Q: The target is the ANTAR domain-containing protein from Actinoplanes, and the binder is a nanobody, numbered sequentially along its chain.

Target sequence: MREMTAEKAATEIRQAYGTWKTQGGEGWMRTVEIFRRADLSLDEAAAGVRHLLRTEPTFTAAHDPARLEQTEDDRACQIPLGRDTVGLVVWG

Starting binder: EVQLVESGGGLVQAGGSLRLSCAASGSISSINSMGWYRQAPGKQRVVVASINSAGVIHYSNSVKGRFTISRDNAKNTVYLQMNSLKPEDTAVYYCWLLDSDLDWYWGQGTQVTVSS

Structure prediction before any mutation:
Amino acid sequence: MREMTAEKAATEIRQAYGTWKTQGGEGWMRTVEIFRRADLSLDEAAAGVRHLLRTEPTFTAAHDPARLEQTEDDRACQIPLGRDTVGLVVWG
Amino acid sequence: EVQLVESGGGLVQAGGSLRLSCAASGSISSINSMGWYRQAPGKQRVVVASINSAGVIHYSNSVKGRFTISRDNAKNTVYLQMNSLKPEDTAVYYCWLLDSDLDWYWGQGTQVTVSS
């Protein structure tokens, strides 16, 4: 049985960001890049982002105003947070 | 309930400077982060800059080196100092806030117009 805690999801997101950076990523990472590099459901990613926002001073999340009709992948990868979504993340 | 009020927008010549302010008021929980995004005419909104409660700052590449974000924690206010302004910086600038309860708030926007 798979157990995915918020802390473990947060670790997966951090690792995805690190990998993306080594592959040439610059600036803010689109959240689709998390799901390309980590086996997370949308709910698991949301829990991970919430954990990171509460525990990691160098982590920042932002709404991405990307047009949802551009790709289904971008739309499917917007992470719920409060009354809106996170589409961009970055570590400092 | 939190309200965000932007000020400091206006018309400026290319090469000039403006300073935007965004004051948060109301029943404010602790602030996780604040920042700015902008929407140029006919363009989608983009993130410009952010600053979090630990003082960690991020800029978009298009403004890095020209814009400076700062905050006054006692006043729950964030500032955007915009130097070396270019016509492509013309946009409505919106303040945003994510509180410690992870709720989003948005300002009404302030117009910045940079003439050539």
């Amino acid at each position: 049985m798979r157990e995915m805690t918020a802390e473990k999801a947060a670790t997966e997101i951090r690792q995805a960001y690190g990998t993306w950076k080594t592959q040439g990523g610059e600036g803010w990472m689109r959240t689709v890049e998390i799901f390309r590099r980590a086996d997370l459901s949308l709910d698991e990613a949301a829990a991970g982002v919430r954990h990171l926002l509460r525990t990691e001073p160098t982590f920042t999340a932002a709404h991405d105003p990307a047009r949802l009709e551009q790709t289904e992948d971008d739309r499917a990868c917007q992470i719920p947070l409060g009354r809106d979504t996170v589409g961009l993340v970055v570590w400092g | 309930e939190v309200q965000l009020v932007e000020s400091g927008g206006g018309l400026v010549q290319a090469g000039g400077s403006l300073r935007l302010s965004c004051a948060a008021s109301g029943s404010i929980s602790s602030i996780n982060s604040m920042g700015w995004y902008r929407q140029a005419p006919g363009k989608q909104r983009v993130v410009v800059a952010s600053i979090n409660s630990a003082g960690v700052i991020h800029y978009s590449n298009s403004v890095k080196g020209r814009f400076t974000i700062s905050r006054d924690n006692a006043k729950n206010t964030v500032y955007l100092q915009m130097n070396s302004l270019k016509p492509e910086d013309t946009a409505v600038y919106y303040c945003w806030l994510l509180d410690s309860d992870l709720d989003w708030y948005w300002g009404q926007g302030t117009q910045v117009t940079v003439s050539s």

Structures and outcomes alike are computed here, not measured in any assay. For the first trial, take Y59L, in CDR2, where a tyrosine becomes a leucine. What's the predicted binding outcome?

A: No meaningful shift is predicted, so the starting design remains the best design so far. Y59 only grazes the target's W28, and L59 has no steady contact at all. Little was at stake here, which probably explains the result. Q44 in the binder's framework gains hydrogen bonds to the backbone of the target's L68 and E69, with no clear benefit.

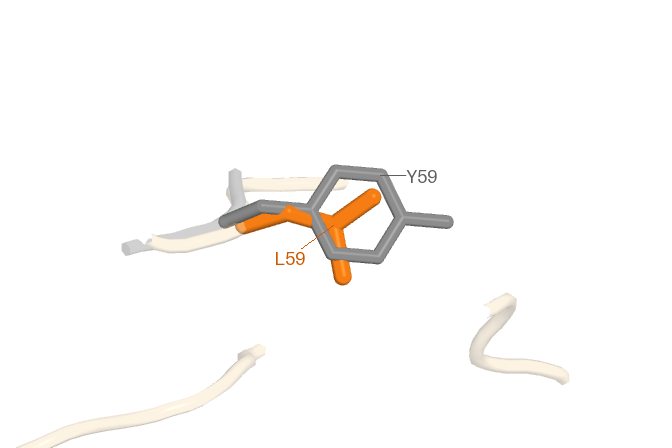
Y59L, with the old side chain in gray and the new one in orange; no residue of the target, which would be blue, is close enough to be drawn. Only one of the repeated predictions is pictured each time, with dashes for its possible hydrogen bonds; the discussion ignores those that don't recur across predictions.

Q: Next is N32V+V56Q+L102V, one mutation in each CDR. What happens to binding if we go with it?

A: Binding is predicted to get much weaker, so the starting design stays. In that design, L102 packs against the target's R50, L53 and L81, V56 sits on T58, and N32 brushes L53. With all three changed, the model finds no reliable placement for the binder, so there are no new contacts to compare. The loss can't be pinned on any one mutation.

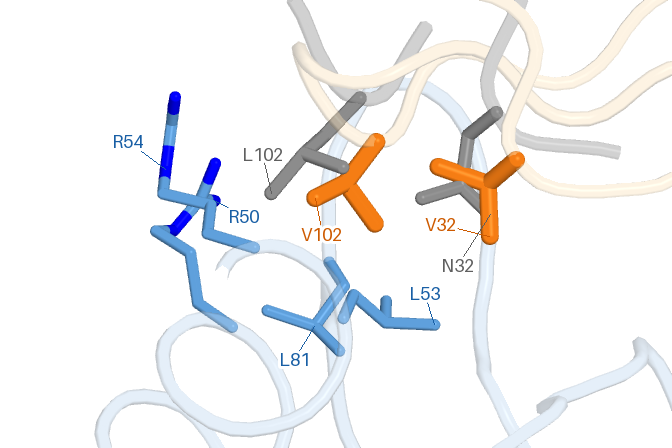
N32V and L102V, with the target's R50, L53, R54 and L81.

Q: Y59L returns in the third trial, joined by two more CDR2 mutations: V56T+H58N+Y59L. Does this variant bind the target less or more avidly than the best design so far?

A: More avidly, by prediction, and all three mutations are carried forward. T56 keeps V56's contact with the target's T58, adds G92, and hydrogen-bonds to the backbone of P57. N58 gives up H58's contacts with W91 and G92 but keeps W28 and V90, and gains a hydrogen bond to T60. Valine and histidine have made way for side chains that find polar partners here, a plausible source of the gain. Y59L was neutral alone, so the other two probably matter more, though nothing separates them.

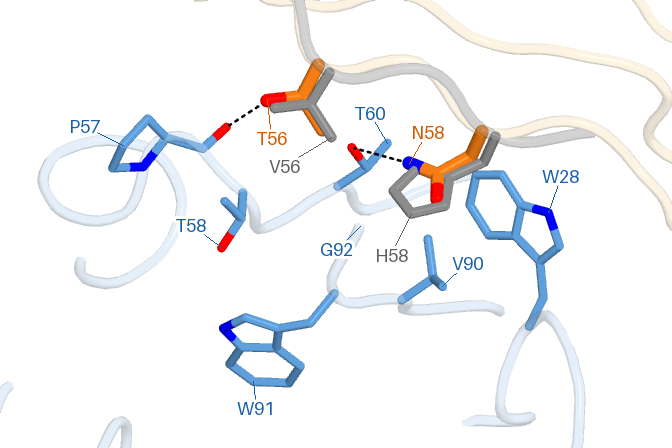
V56T and H58N, with the target's W28, P57, T58, T60, V90, W91 and G92.

Q: What's the verdict on N52M+L102F+W104V, one mutation in CDR2 and two in CDR3?

A: Unfavourable, with much weaker binding predicted; the best design so far is unchanged. M52 packs on the target's T58 but loses N52's hydrogen bond to the backbone of P57. F102 keeps R50 and L81 and adds L53 and R54. V104 has no steady contact, whereas W104 packed on A62 and D84 and its backbone bonded to R83. Valine may be too small to fill the space of a tryptophan, but the trial doesn't separate the three effects.

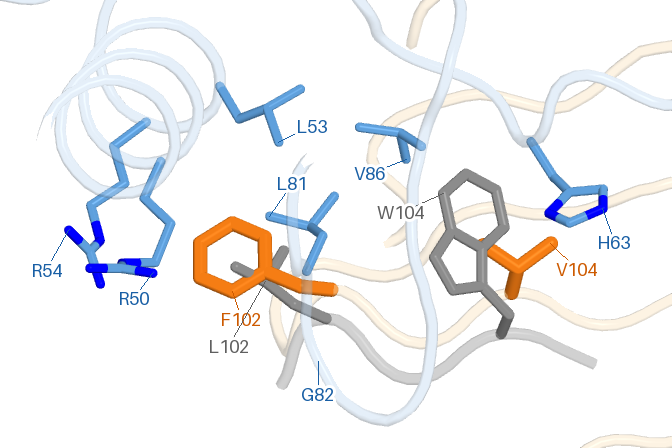
L102F and W104V, with the target's R50, L53, R54, H63, L81, G82 and V86.

Q: Thinking about W104F for the binder, a mutation in CDR3 that swaps one aromatic ring for a smaller one. Worth it?

A: Probably, yes. A gain in binding is predicted, and F104 joins the best design so far. W104 packs on the target's A62 and D84, with a backbone hydrogen bond to R83. F104 keeps both packing contacts and adds H63 and V86, while the neighbouring D103 and Y105 now hydrogen-bond to R83. The smaller ring seems to fit this pocket better.

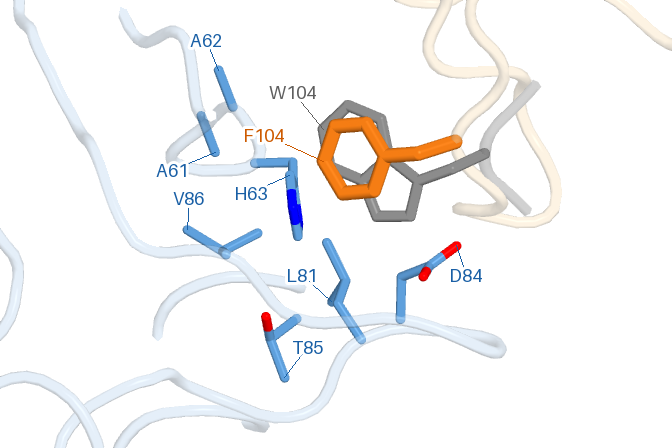
W104F, with the target's A61, A62, H63, L81, D84, T85 and V86.

Q: If the binder carried T56A, would its binding to the target get stronger?

A: No, it would weaken instead, according to the prediction, so T56 stays. T56 hydrogen-bonds to the backbone of the target's P57 and packs on T58 and G92. A56 keeps only T58. Alanine has no hydroxyl, so it can't make that hydrogen bond, and losing it is the likely cause.

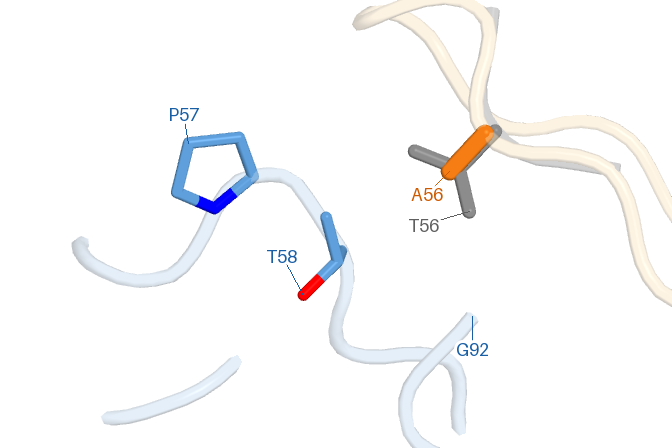
T56A, with the target's P57, T58 and G92.

Q: What's the predicted binding outcome of S33V+A54D+T56S, with one mutation in CDR1 and two in CDR2?

A: A large reduction, so none of the three is kept. S56 holds on to the target's T58 but loses the hydrogen bond to P57 and the contact with G92. D54 only grazes P57, where A54 packed against it. V33 gains packing on T60, and N52 and N58 find new hydrogen bonds, to T60 and to the backbone of G92. Those gains evidently don't compensate, but the trial can't say which mutation costs most.

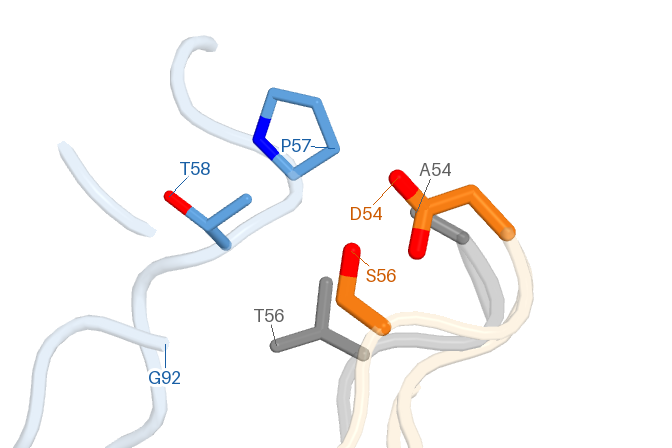
A54D and T56S, with the target's P57, T58 and G92.

Q: What happens to binding if we go with N52G in CDR2, which removes the side chain?

A: Binding is predicted to get weaker, and N52 stays. Its side chain hydrogen-bonds to the backbone of the target's P57; glycine has nothing to replace it with and merely brushes T60. T56 also loses its bond to P57, and D103 its contacts with R83. A new hydrogen bond from N32 to the backbone of L53 isn't enough to offset this. Loss of the asparagine's polar group is the simplest explanation.

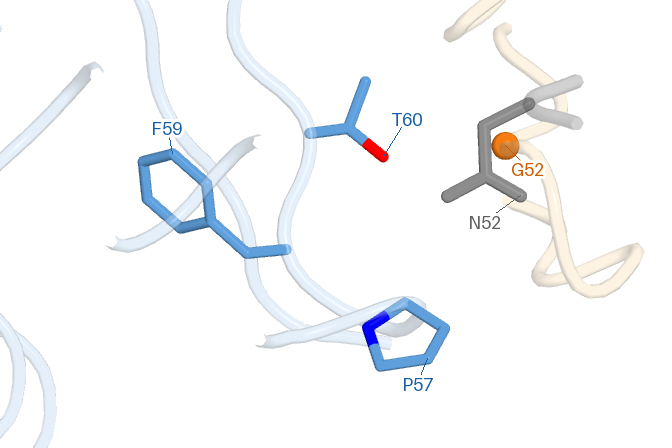
N52G, with the target's P57, F59 and T60.

Q: Back to CDR3 with F104Y, which adds a hydroxyl to the ring. Does this variant bind the target less or more avidly than the best design so far?

A: Less avidly, by prediction, so F104 remains. Y104 still packs on the target's A62 and H63 and gains a hydrogen bond to the backbone of H63, but it loses D84 and V86. The binder's Y37 also gives up its own hydrogen bond to H63's backbone. The added polar group may suit this spot less well than a plain ring.

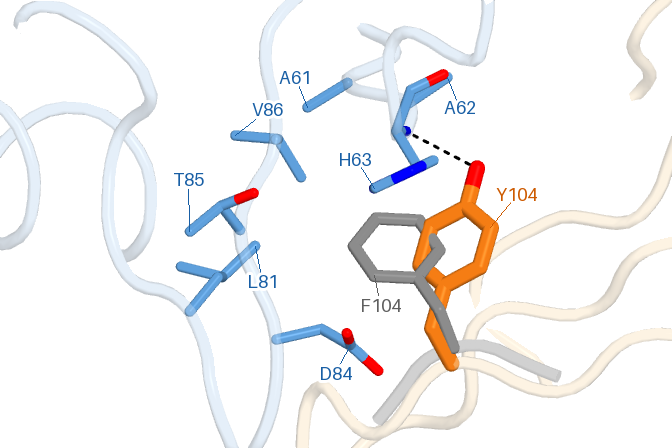
F104Y, with the target's A61, A62, H63, L81, D84, T85 and V86.

Q: What's the verdict on S33T, a mutation in CDR1 that adds one methyl group?

A: Favourable: binding is predicted to improve, and T33 is carried forward. The contacts hardly explain it. S33 grazes the target's A61, and T33 grazes T60 instead. Away from the mutation, the backbone of L102 now hydrogen-bonds to the backbone of G82, but whether that accounts for the gain is unclear.

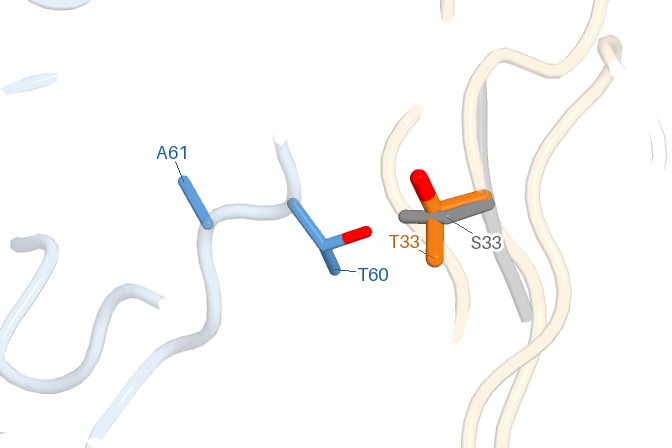
S33T, with the target's T60 and A61.

Q: Thinking about W96I for the binder, at the start of CDR3. Worth it?

A: Probably not; binding is predicted to fall sharply, and W96 stays. W96 packs on the target's A62, while I96 has no steady contact. Framework contacts go too: Q44 loses E69, and R45 loses a backbone-to-backbone hydrogen bond with A66. Isoleucine is much smaller than tryptophan and probably leaves a gap.

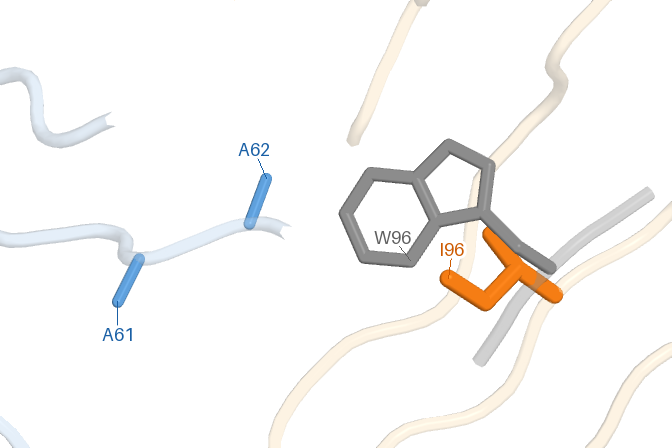
W96I, with the target's A61 and A62.

Q: If the binder carried T33S+N52L+L102Q, spread over all three CDRs, would its binding to the target get stronger?

A: No, it would weaken considerably, by prediction, and the best design so far stands. S33 now hydrogen-bonds to the target's T60, and L52 packs on T58, F59 and T60. But L52 can't replace N52's side-chain hydrogen bond to P57, and T56 loses its bond there as well. Q102 still touches R50 and L81 and adds L53, without the backbone bond to G82. The blame can't be divided among the three.

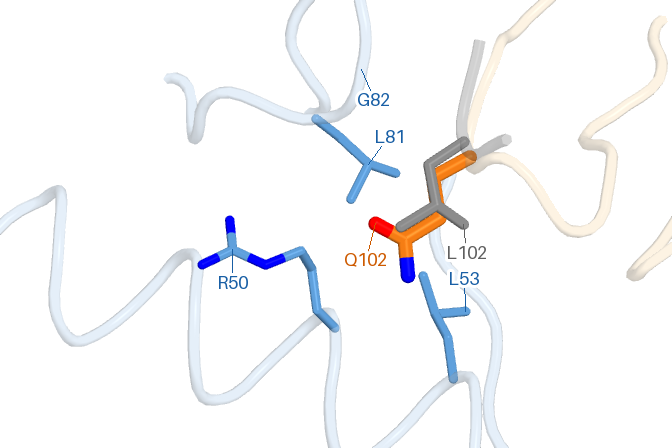
L102Q, with the target's R50, L53, L81 and G82.

Q: What's the predicted binding outcome of L98I in CDR3, which keeps the side chain's size but changes its branching?

A: A reduction, so L98 stays. L98 packs on the target's L53; I98 loses that and just grazes L81. F104 loses its contact with L81, and L102 its backbone bond to G82. The different shape of isoleucine probably doesn't reach L53 as well.

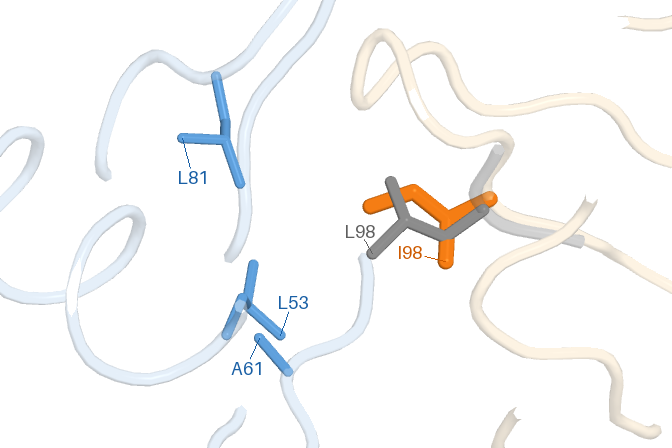
L98I, with the target's L53, A61 and L81.

Q: What happens to binding if we go with F104W, restoring the starting tryptophan in the current background?

A: Binding is predicted to get weaker, and F104 stays. W104 keeps every packing contact of F104, with the target's A62, H63, L81, D84 and V86, and even adds hydrogen bonds to L81 and R83. Around it, though, L98 loses L53, L102 loses G82, and D103 loses its hydrogen bond to the backbone of R83. The bulkier ring may be disturbing its neighbours.

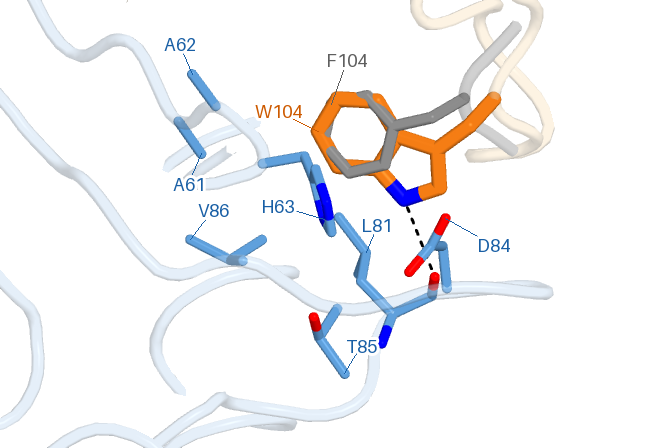
F104W, with the target's A61, A62, H63, L81, D84, T85 and V86.

Q: F104Y was tried before T33 was in place. With T33 present, does it bind the target less or more avidly than the best design so far?

A: Less avidly again, by prediction, so F104 is kept. Y104 hydrogen-bonds to the backbone of the target's A61 and A62 and retains most of the packing, but loses L81. L102's backbone bond to G82 also disappears. As before, extra hydrogen bonding from the ring's hydroxyl doesn't appear to pay here.

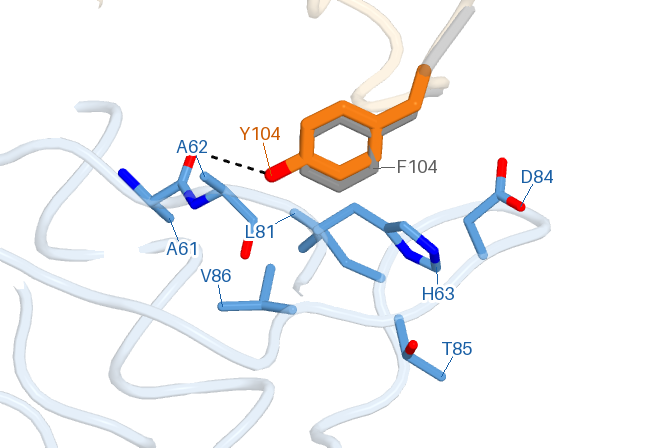
F104Y in the later background, with the target's A61, A62, H63, L81, D84, T85 and V86.

Q: What's the verdict on D103E in CDR3, which lengthens an acidic side chain?

A: Neutral. Predicted binding is about unchanged, and D103 is retained. Both side chains form a salt bridge with the target's R83 and hydrogen-bond to its backbone; E103 also packs on G82. Some neighbouring contacts go, including Y105's hydrogen bond to R83. The shared negative charge probably explains why so little changes.

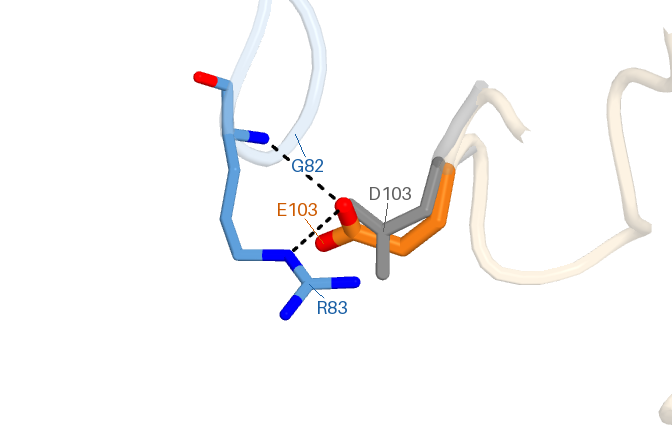
D103E, with the target's G82 and R83.

Q: Thinking about F104R for the binder, putting a positive charge where the ring sits. Worth it?

A: Probably not; a large fall in binding is predicted, and F104 stays. R104 forms a salt bridge with the target's D84 and a hydrogen bond to H63, but no longer packs on A62, L81 or V86. A charged side chain is likely a poor substitute for a ring among those nonpolar residues, even with an acid nearby.

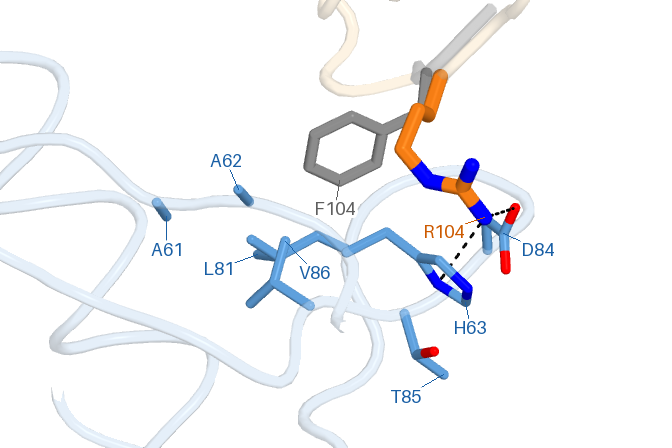
F104R, with the target's A61, A62, H63, L81, D84, T85 and V86.

Q: If the binder carried N32E+N52D+F104N, one mutation per CDR, would its binding to the target get stronger?

A: No, it would become much weaker, by prediction, and none of the three is adopted. The mutations put at risk N52's hydrogen bond to the target's P57 and F104's packing in its pocket; N32 only brushes L53. The model can't settle on a placement for this variant, so the contacts can't show which mutation does the damage.

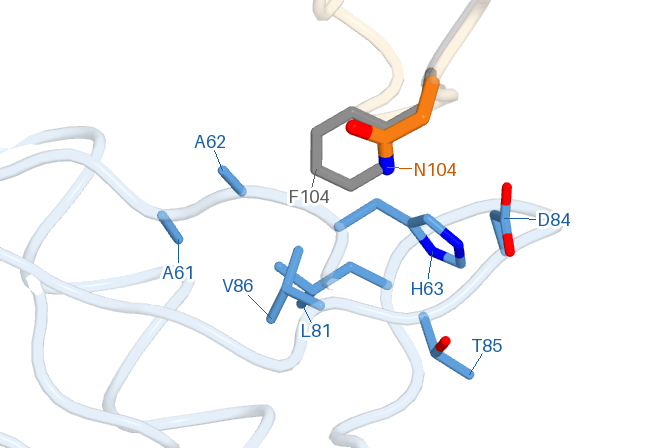
F104N, with the target's A61, A62, H63, L81, D84, T85 and V86.

Q: What's the predicted binding outcome of N52I+T56Q+N58M, all in CDR2?

A: A large reduction, so the best design so far is unchanged. I52 packs on the target's P57, T58, F59 and T60, and M58 keeps W28 and V90 while adding G27. Yet the hydrogen bonds from N52 and T56 to the backbone of P57 are both gone, and Q56 no longer touches G92. More packing evidently doesn't make up for what is lost, though the three mutations can't be told apart.

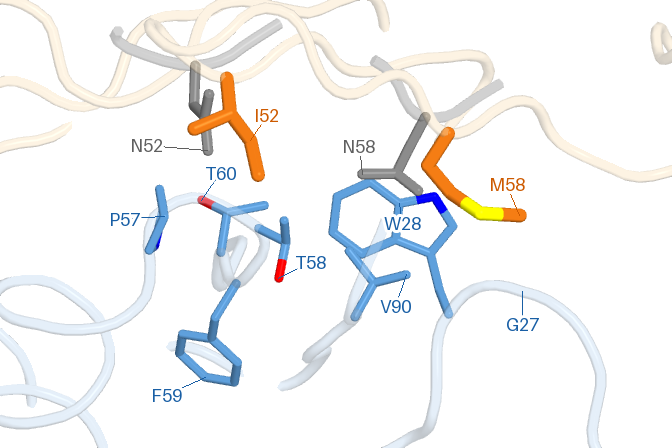
N52I and N58M, with the target's G27, W28, P57, T58, F59, T60 and V90.

Q: Which design is the overall best, then?

A: The one carrying S33T+V56T+H58N+Y59L+W104F, predicted to bind far better than the start.

Final binder: EVQLVESGGGLVQAGGSLRLSCAASGSISSINTMGWYRQAPGKQRVVVASINSAGTINLSNSVKGRFTISRDNAKNTVYLQMNSLKPEDTAVYYCWLLDSDLDFYWGQGTQVTVSS

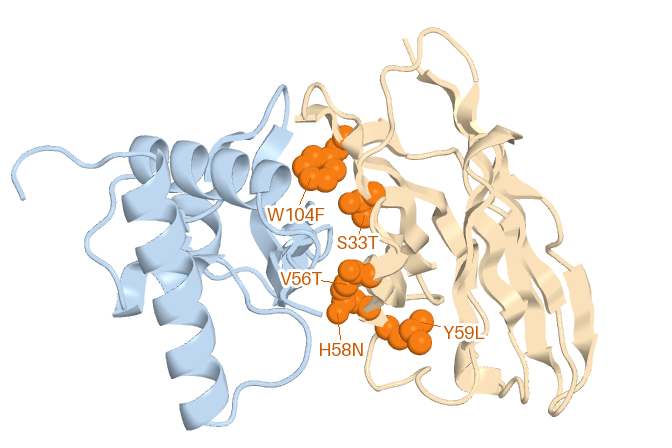
The whole final complex, with the target in pale blue, the binder in pale orange and the side chains that differ from the start as orange spheres.

Q: What does this target want from a binder?

A: The predictions favor small polar side chains in CDR2 facing the target's P57. N52 and T56 both hydrogen-bond to its backbone, and removing either side chain alone weakens predicted binding. Larger greasy residues at 52 gain packing but lose that bond, and they appear only in losing combinations. N58 also looks suitable, though its benefit was never isolated.

In CDR3, position 104 favors phenylalanine in the pocket formed by the target's A62, H63, L81, D84 and V86. Tryptophan, tyrosine and especially arginine are all predicted to be worse there. W96 and L98 are best left alone: the first needs its bulk against A62, the second its shape against L53. At 103, an acid suits R83, and either length will do. L102 packs on R50 and L81, but its replacements were tested only in groups, so its own weight is uncertain. In CDR1, T33 is favored for reasons the contacts don't show.

The main things to avoid are giving up the P57 hydrogen bonds for extra packing, and placing a charge in the 104 pocket.